The starting design was a 123-residue nanobody directed at MftB, a mycofactocin biosynthesis chaperone from Actinomycetota. Every structure and binding outcome here was computed, and none was measured.

Target sequence: MEDRGLPEVVRLKDARGERPENAAGIGAFWYEPEVWTLPISPAARVLYAGLCSFLAQGEVNRKDLRGTLKDHPDAAIADALGELVGKGLLRPVPDAAGASYEVRSARETER

Starting nanobody: EVQLVESGGGVVQPGGSLRLSCAASGFNFSNHYMYWYRQAAGIERELIASISTTGYINYVDSVKGRFTISRDNSENTMYLQMNSLRAEDTGLYYCASLNMWGSRSLPPGTMYWGQGTLVTVSS

Here is the predicted structure of the unmutated complex.
Amino acid sequence: MEDRGLPEVVRLKDARGERPENAAGIGAFWYEPEVWTLPISPAARVLYAGLCSFLAQGEVNRKDLRGTLKDHPDAAIADALGELVGKGLLRPVPDAAGASYEVRSARETER
Amino acid sequence: EVQLVESGGGVVQPGGSLRLSCAASGFNFSNHYMYWYRQAAGIERELIASISTTGYINYVDSVKGRFTISRDNSENTMYLQMNSLRAEDTGLYYCASLNMWGSRSLPPGTMYWGQGTLVTVSS
């Protein structure tokens, strides 16, 4: 259908390096506070933090992607994904089948 | 079938200019986030510029002020104007497209790549 803009599953690799002392999160879930100061849209910011919560699983399905941005249409979530790639917070894995990304450190992109 | 064909690469002296083009076919170009990547020998591909479906642009710091990305949705073409070229800009330049929305035959969220066009900056 033409209005389906989200992948069925997104595969994730943790490429953020070591958890910094000031990381936000609970247990294995964490993200860098620098996320709040990046020049990215609010939707992209929330999506990035949400993707970090799925890194231990190594993937997130479409239902859970929608859950990261509950009040947003699929197209807005897809735009946020594209923005994260364009800002270098997600790096596509070359030659991988489907949607597969490395989640990169916000501290490296803030420079 | 998705096709991205880069052109405009070549050999140029430091300080020179090149204009790269990416001709796209097989998808609704206006619905795709578009990207330029480059790959120097022995290094992984690195993002250098992006342009959203609505024209929002981002550059990495190393090319800001020297490179200009643009898109022409009526011609299904993305461009990269490269000015003030330096030796470290040498590499294979790839056009890339993120399938966002509206395609029945393409998995959404998948990045598609061109074959690259070579840029050599040497004195």
């Amino acid at each position: 259908m033409e209005d389906r803009g989200l992948p069925e599953v997104v595969r994730l690799k943790d490429a953020r390096g070591e958890r910094p002392e000031n990381a936000a999160g609970i247990g294995a879930f964490w993200y860098e506070p620098e996320v709040w100061t990046l020049p990215i849209s609010p939707a992209a910011r929330v999506l990035y933090a949400g993707l970090c919560s799925f890194l231990a699983q190594g993937e997130v399905n479409r239902k859970d992607l929608r859950g990261t941005l509950k009040d947003h249409p699929d197209a807005a979530i897809a735009d946020a994904l594209g923005e994260l790639v364009g800002k270098g917070l997600l790096r596509p894995v070359p030659d991988a089948a489907g949607a597969s990304y490395e989640v990169r450190s916000a501290r490296e992109t803030e420079r | 079938e998705v096709q991205l064909v880069e052109s405009g690469g070549g050999v140029v002296q430091p300080g020179g200019s090149l204009r790269l083009s990416c001709a796209a076919s097989g998808f609704n170009f206006s619905n795709h986030y578009m990207y330029w990547y480059r790959q120097a020998a022995g290094i992984e591909r690195e993002l250098i510029a992006s342009i959203s479906t609505t024209g929002y642009i981002n550059y990495v710091d190393s090319v800001k002020g020297r490179f200009t990305i643009s898109r022409d949705n009526s011609e299904n073409t993305m461009y990269l104007q490269m000015n003030s070229l330096r030796a470290e800009d040498t590499g294979l330049y790839y056009c890339a497209s993120l399938n966002m929305w509206g395609s029945r035959s393409l998995p959404p969220g998948t990045m598609y790549w061109g074959q690259g066009t070579l840029v050599t900056v040497s004195s």

Numbering runs sequentially along each chain and follows no antibody scheme. The nanobody sat against a target helix, with its Y33 and Y35 covering the stretch from G82 to G86, its Y56 and N58 hydrogen bonding to K87, and its M100 resting on A78 and D79. In CDR3, W101 and P108 reached the target's N-terminal loop. The framework took part too: Y37 and W113 lay against target P92, and E44 formed a salt bridge with target R91. Each round was compared with the best design up to that point, called the working design.

Round 1 tried N58K in CDR2, where the asparagine hydrogen bonded to target K87 and the backbone of G86. Honestly, the mutant looked like a step backward in predicted binding, and it was dropped. It had no reliable docking position, so its contacts were unknown, though a lysine beside target K87 would plausibly be repelled.

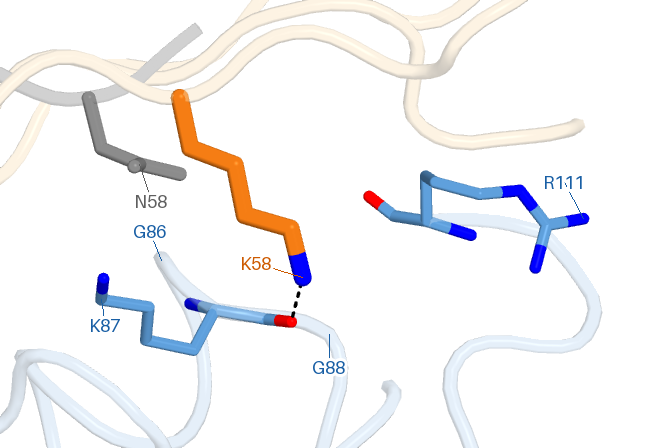
N58K with target G86, K87, G88 and R111, showing the old side chain in gray, the new one in orange and target residues in blue. Only one of the repeated predictions is pictured each time, with dashes for its possible hydrogen bonds; the discussion ignores those that don't recur across predictions.

Round 2 tested S50R, replacing a CDR2 serine that grazed target G86. With this swap, predicted binding suffered, and the serine stayed. Again the nanobody could not be placed with confidence. Arginine may simply be too large for a spot so near the helix backbone.

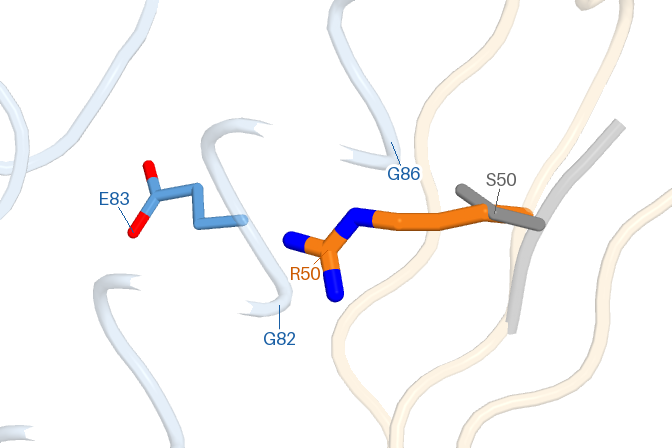
S50R with target G82, E83 and G86.

Round 3 made G102S in CDR3, where the glycine had only faint contact with target E2. Modelled binding after the swap was greatly improved, and this became the working design. The serine itself only brushed target G5. Elsewhere, binder S50 gained a hydrogen bond to the backbone of target G86 and binder L98 settled against target L81, while binder W101 left target A75. Glycine is unusually flexible, so replacing it may have steadied the loop.

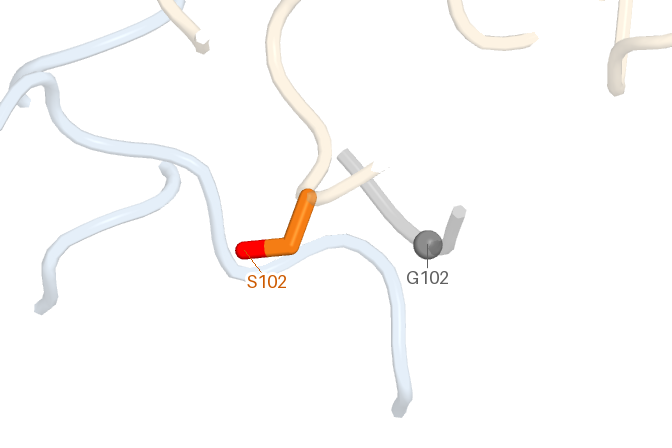
G102S, with the old binder laid onto the new pose and no target residue close enough to draw.

Round 4 tried Y59W at a CDR2 tyrosine that just reached target R111. Built into the working design, it loosened predicted binding and was set aside. The tryptophan found no lasting contact, and binder L98, W101 and P108 lost their packing against target L81, D3 and G5, respectively. Those losses were all in CDR3, which suggests an indirect effect of the larger ring.

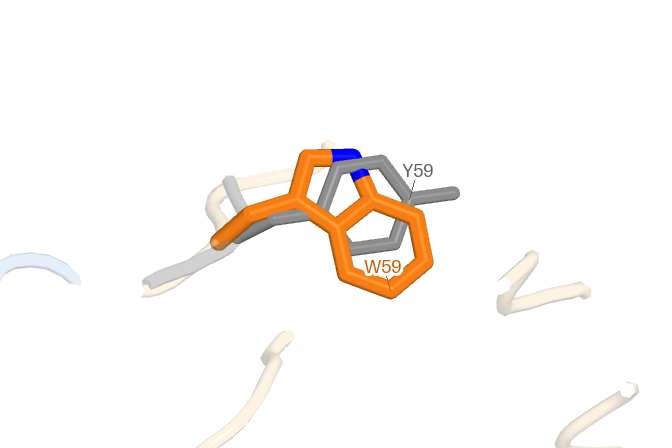
Y59W, with no target residue near enough to show.

Round 5 tested N28T, at a CDR1 asparagine with no consistent target contact. The variant roughly matched the working design in the predictions and was not kept. The backbone of T28 hydrogen bonded to target E2, while binder L98 came off target L81, so gain and loss may have cancelled.

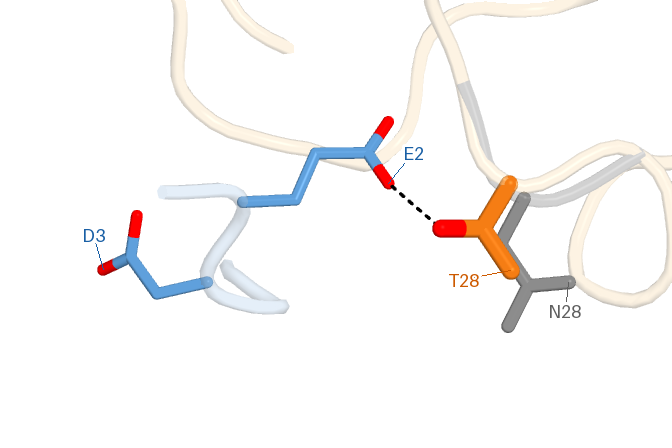
N28T with target E2 and D3.

Round 6 made S102D, changing the serine that brushed target G5. In the model, this one looked like a wash, and serine remained. The aspartate held no steady contact, yet it did about as well. That fits the idea that this position benefits more from not being glycine than from any specific side-chain bond.

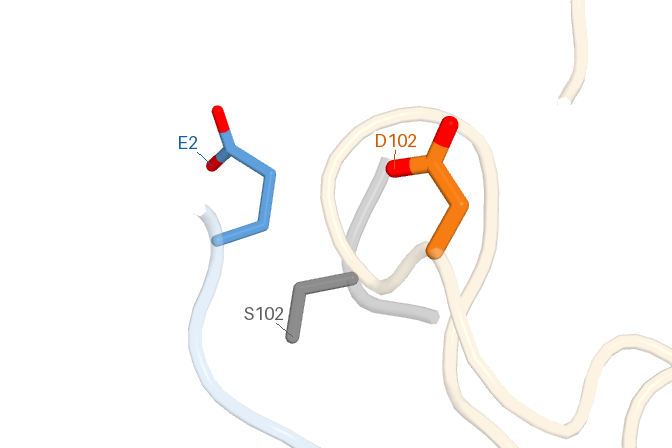
S102D with target E2, the old binder laid onto the new pose.

Round 7 combined Y56T+M100V. The tyrosine had leaned on target K87 and hydrogen bonded to it, while the methionine touched target A78 and made a backbone hydrogen bond with G5. For this pair, predicted binding improved greatly, and both swaps entered the working design.

The nanobody shifted, leaving V100 against target A78 and T56 just touching target D79. Binder Y33 now packed against D79, binder S52 hydrogen bonded to it, and binder Y35 traded packing on target V85 for G82. Framework E44 and R45 let go of target R91. The smaller side chains may have let the nanobody settle around D79, but neither swap was tested alone, so neither can take the credit.

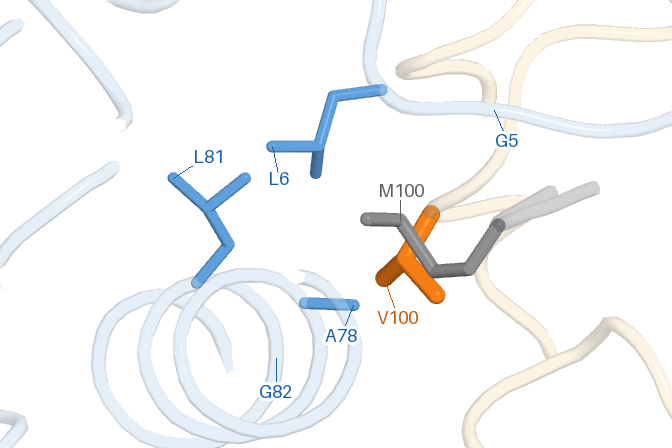
M100V with target G5, L6, A78, L81 and G82.

Round 8 tried L106E, at a CDR3 leucine with no regular partner on the target. Computed binding after the swap was improved, and it was carried forward. The glutamate only skimmed target E2. The backbone of binder S30 gained a hydrogen bond to target R4, while binder Y33 lost contact with target E83 and binder T53 lost its bond to D79. These contacts do not clearly explain the gain, though a polar residue may suit a largely exposed position better.

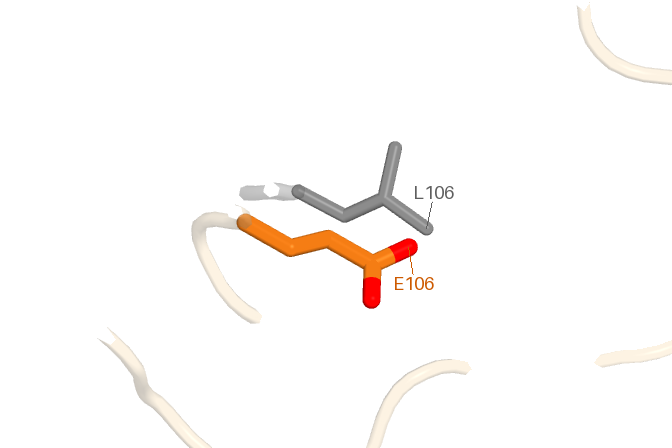
L106E, with no target residue within drawing distance.

Round 9 tested R104P in CDR3, where the arginine's backbone hydrogen bonded to target E2. Placed in the working design, the swap preserved expected binding and was not adopted. Proline, which has no backbone NH to donate, packed against E2 instead. Apparently neither that bond nor the arginine's charge was essential.

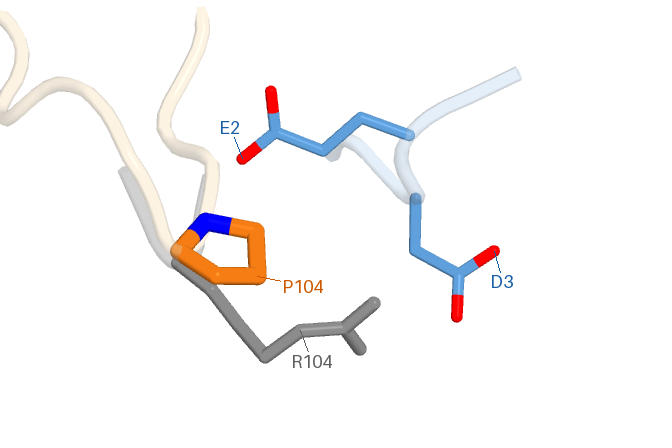
R104P with target E2 and D3.

Round 10 paired Y33K+S52K. The tyrosine had covered target D79 and G82, and the serine had hydrogen bonded to D79. The pair was predicted to underperform the working design and was discarded. The nanobody docked differently, with its K33 bonding to the backbone of target G86 and its K52 near the like charge of target K87. Lysines might seem natural partners for an aspartate, but neither paired with D79. Lost packing and charge repulsion could both have contributed.

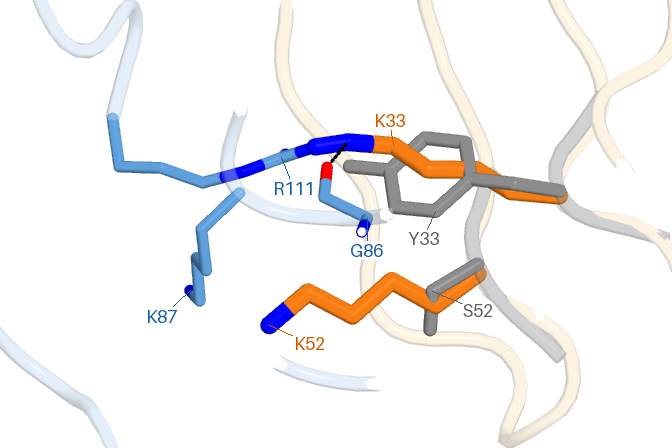
Y33K+S52K with target G86, K87 and R111, the old binder laid onto the new pose.

Round 11 made S105K, at a CDR3 serine that bonded to target E2 through both backbone and side chain. Honestly, the predicted result looked like a draw, so the serine stayed. The lysine kept no stable contact, even with an acidic residue nearby. Bonds to E2, at the probably mobile end of the target chain, may be worth little.

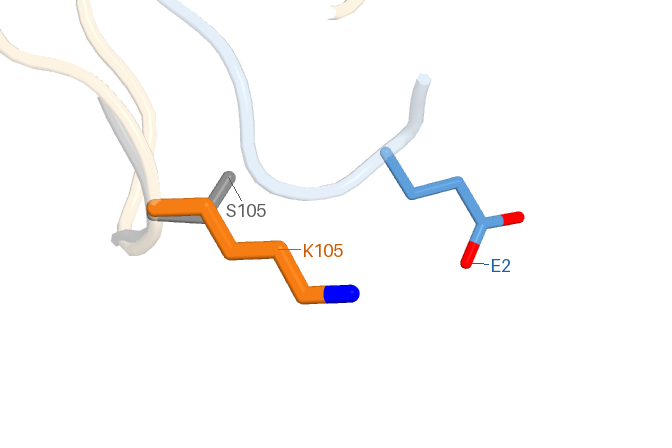
S105K with target E2.

Round 12 tried T56N+W101Y. The threonine hydrogen bonded to target D79, and the tryptophan lay between the target's loop (R4, G5, L6) and helix (D74, A75, A78). With these swaps, modelled binding was essentially unaffected, and neither was kept. N56 retained the bond to D79, the new tyrosine still touched R4, G5 and A78, and binder Y33 regained target E83. A small polar residue and an aromatic ring seemed able to do much the same jobs as their predecessors.

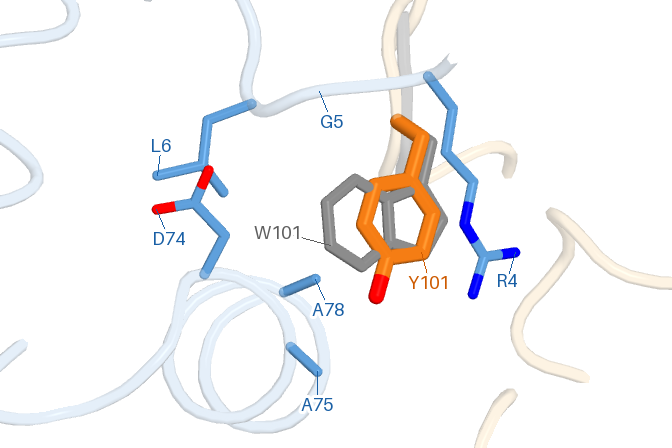
W101Y with target R4, G5, L6, D74, A75 and A78.

Round 13 tested Y33E, replacing the ring that lay across target D79 and G82. Predicted binding after the swap was reduced, and the tyrosine was retained. The glutamate still reached G82 but brought its negative charge close to D79. It probably paid for both the repulsion and the missing ring.

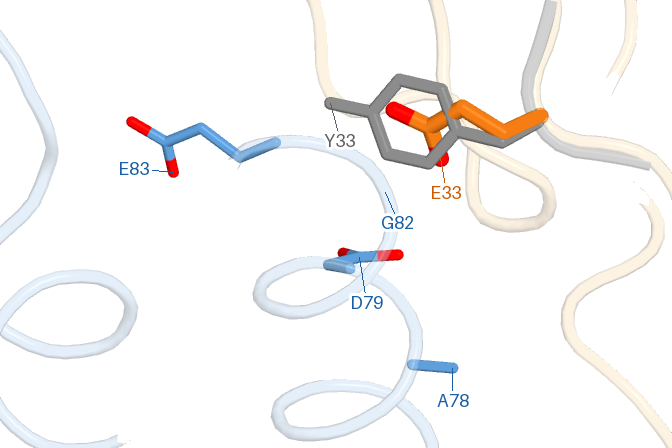
Y33E with target A78, D79, G82 and E83.

Round 14 combined N28S+P108Y. The asparagine now grazed target E2, and the proline rested on target P7 and A99. Added to the working design, the pair left computed binding about where it was and went no further. S28 had no steady contact, while Y108 kept the proline's partners and added packing and a hydrogen bond to target Y101. Binder Y33 picked up target E83, and binder W101 lost target L6. The larger ring appeared to fit, but its extra contacts brought the pair no net benefit.

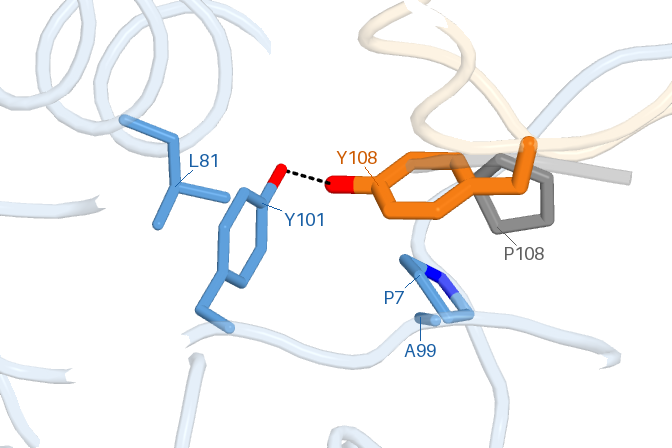
P108Y with target P7, L81, A99 and Y101.

Round 15 made Y33G, at the tyrosine covering target D79 and G82. In the predictions it trailed the working design, which stayed as it was. Glycine made no lasting contact, and new packing between binder V100 and target L81 did not compensate. With no charge introduced, this result suggests that the tyrosine side chain itself mattered.

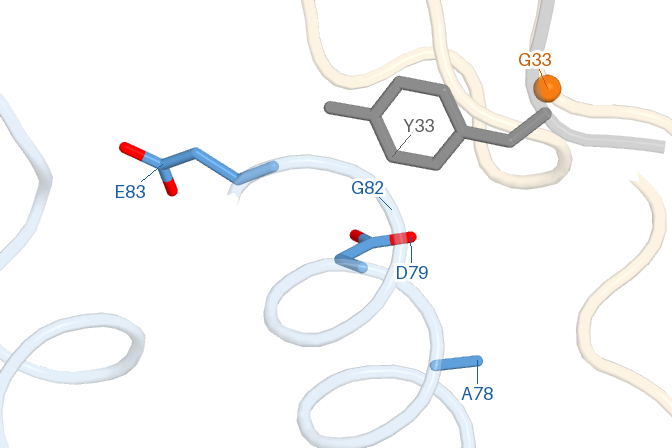
Y33G with target A78, D79, G82 and E83.

Round 16 tried S102N, where the serine now shared a backbone-to-backbone hydrogen bond with target G5. The mutant looked like a wash in predicted binding and was not taken up. Asparagine made the same bond, which does not involve the side chain. Serine, aspartate and asparagine had all performed similarly, consistent with a role in shaping the loop.

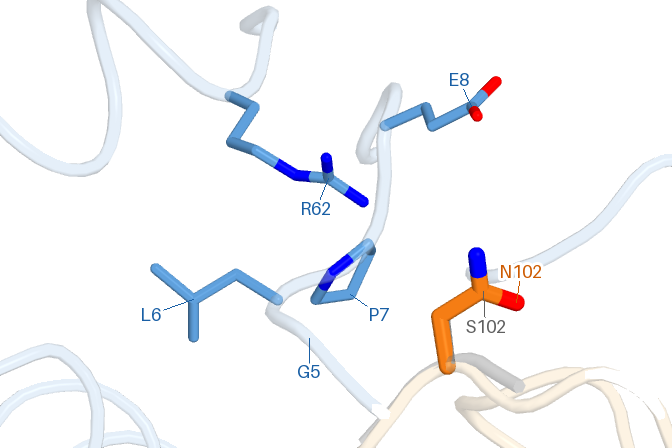
S102N with target G5, L6, P7, E8 and R62.

Round 17 tested T53R, at a CDR2 threonine lightly touching target D79. Here, modelled binding suffered, and the threonine stayed. The arginine formed a salt bridge with D79 but also approached the positive charge of target R4, and the nanobody shifted. Binder S30 and N31 lost their hydrogen bonds to R4, and binder Y33 slid from target D79 to E83. Binder Y35 and E44 regained target V85 and R91, respectively, but the disruption around R4 and D79 likely outweighed these gains.

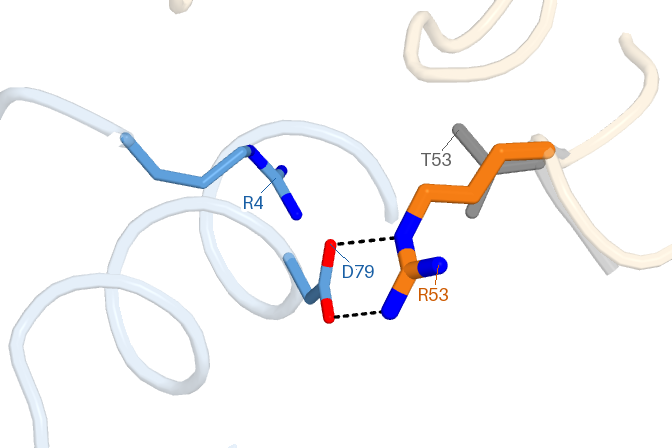
T53R with target R4 and D79, the old binder laid onto the new pose.

The best design overall was the one from round 8, carrying Y56T+M100V+G102S+L106E. Its predicted binding was far better than the start's, and its interface was modelled with confidence.

Final nanobody: EVQLVESGGGVVQPGGSLRLSCAASGFNFSNHYMYWYRQAAGIERELIASISTTGTINYVDSVKGRFTISRDNSENTMYLQMNSLRAEDTGLYYCASLNVWSSRSEPPGTMYWGQGTLVTVSS

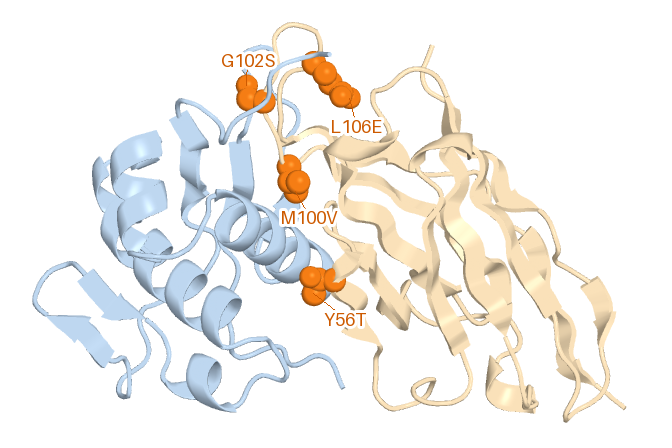
The whole final complex, with the target in pale blue, the binder in pale orange and the side chains that differ from the start as orange spheres.

The predictions favor a binder that covers the target's helix and holds the neighbouring N-terminal loop. Target G82 and G86 have no side chains, leaving a flat patch that suits the binder's tyrosines at 33 and 35, with L47 alongside. Small polar residues at binder 52, 54 and 56 supply hydrogen bonds to target D79. Hydrophobic side chains extend the contact, with binder V100 on target A78 and binder L98 and M111 on target V85 and P92.

Toward the loop, the predictions favor an aromatic at binder 101 bridging to the helix, and a small polar residue in place of glycine at 102, whose backbone pairs with target G5. Binder S30 and N31 hold target R4, and glutamate is preferred to leucine at binder 106. Binder positions 28, 104, 105 and 108 tolerated the swaps tried.

The changes to avoid are losing the ring at binder 33, putting a negative charge beside target D79, and enlarging binder 59 to tryptophan. Long positive side chains in CDR2 are also disfavored: every variant with one at 50, 52, 53 or 58 was predicted to bind worse, perhaps because space is limited and the target's acidic D79 is flanked by R4 and K87.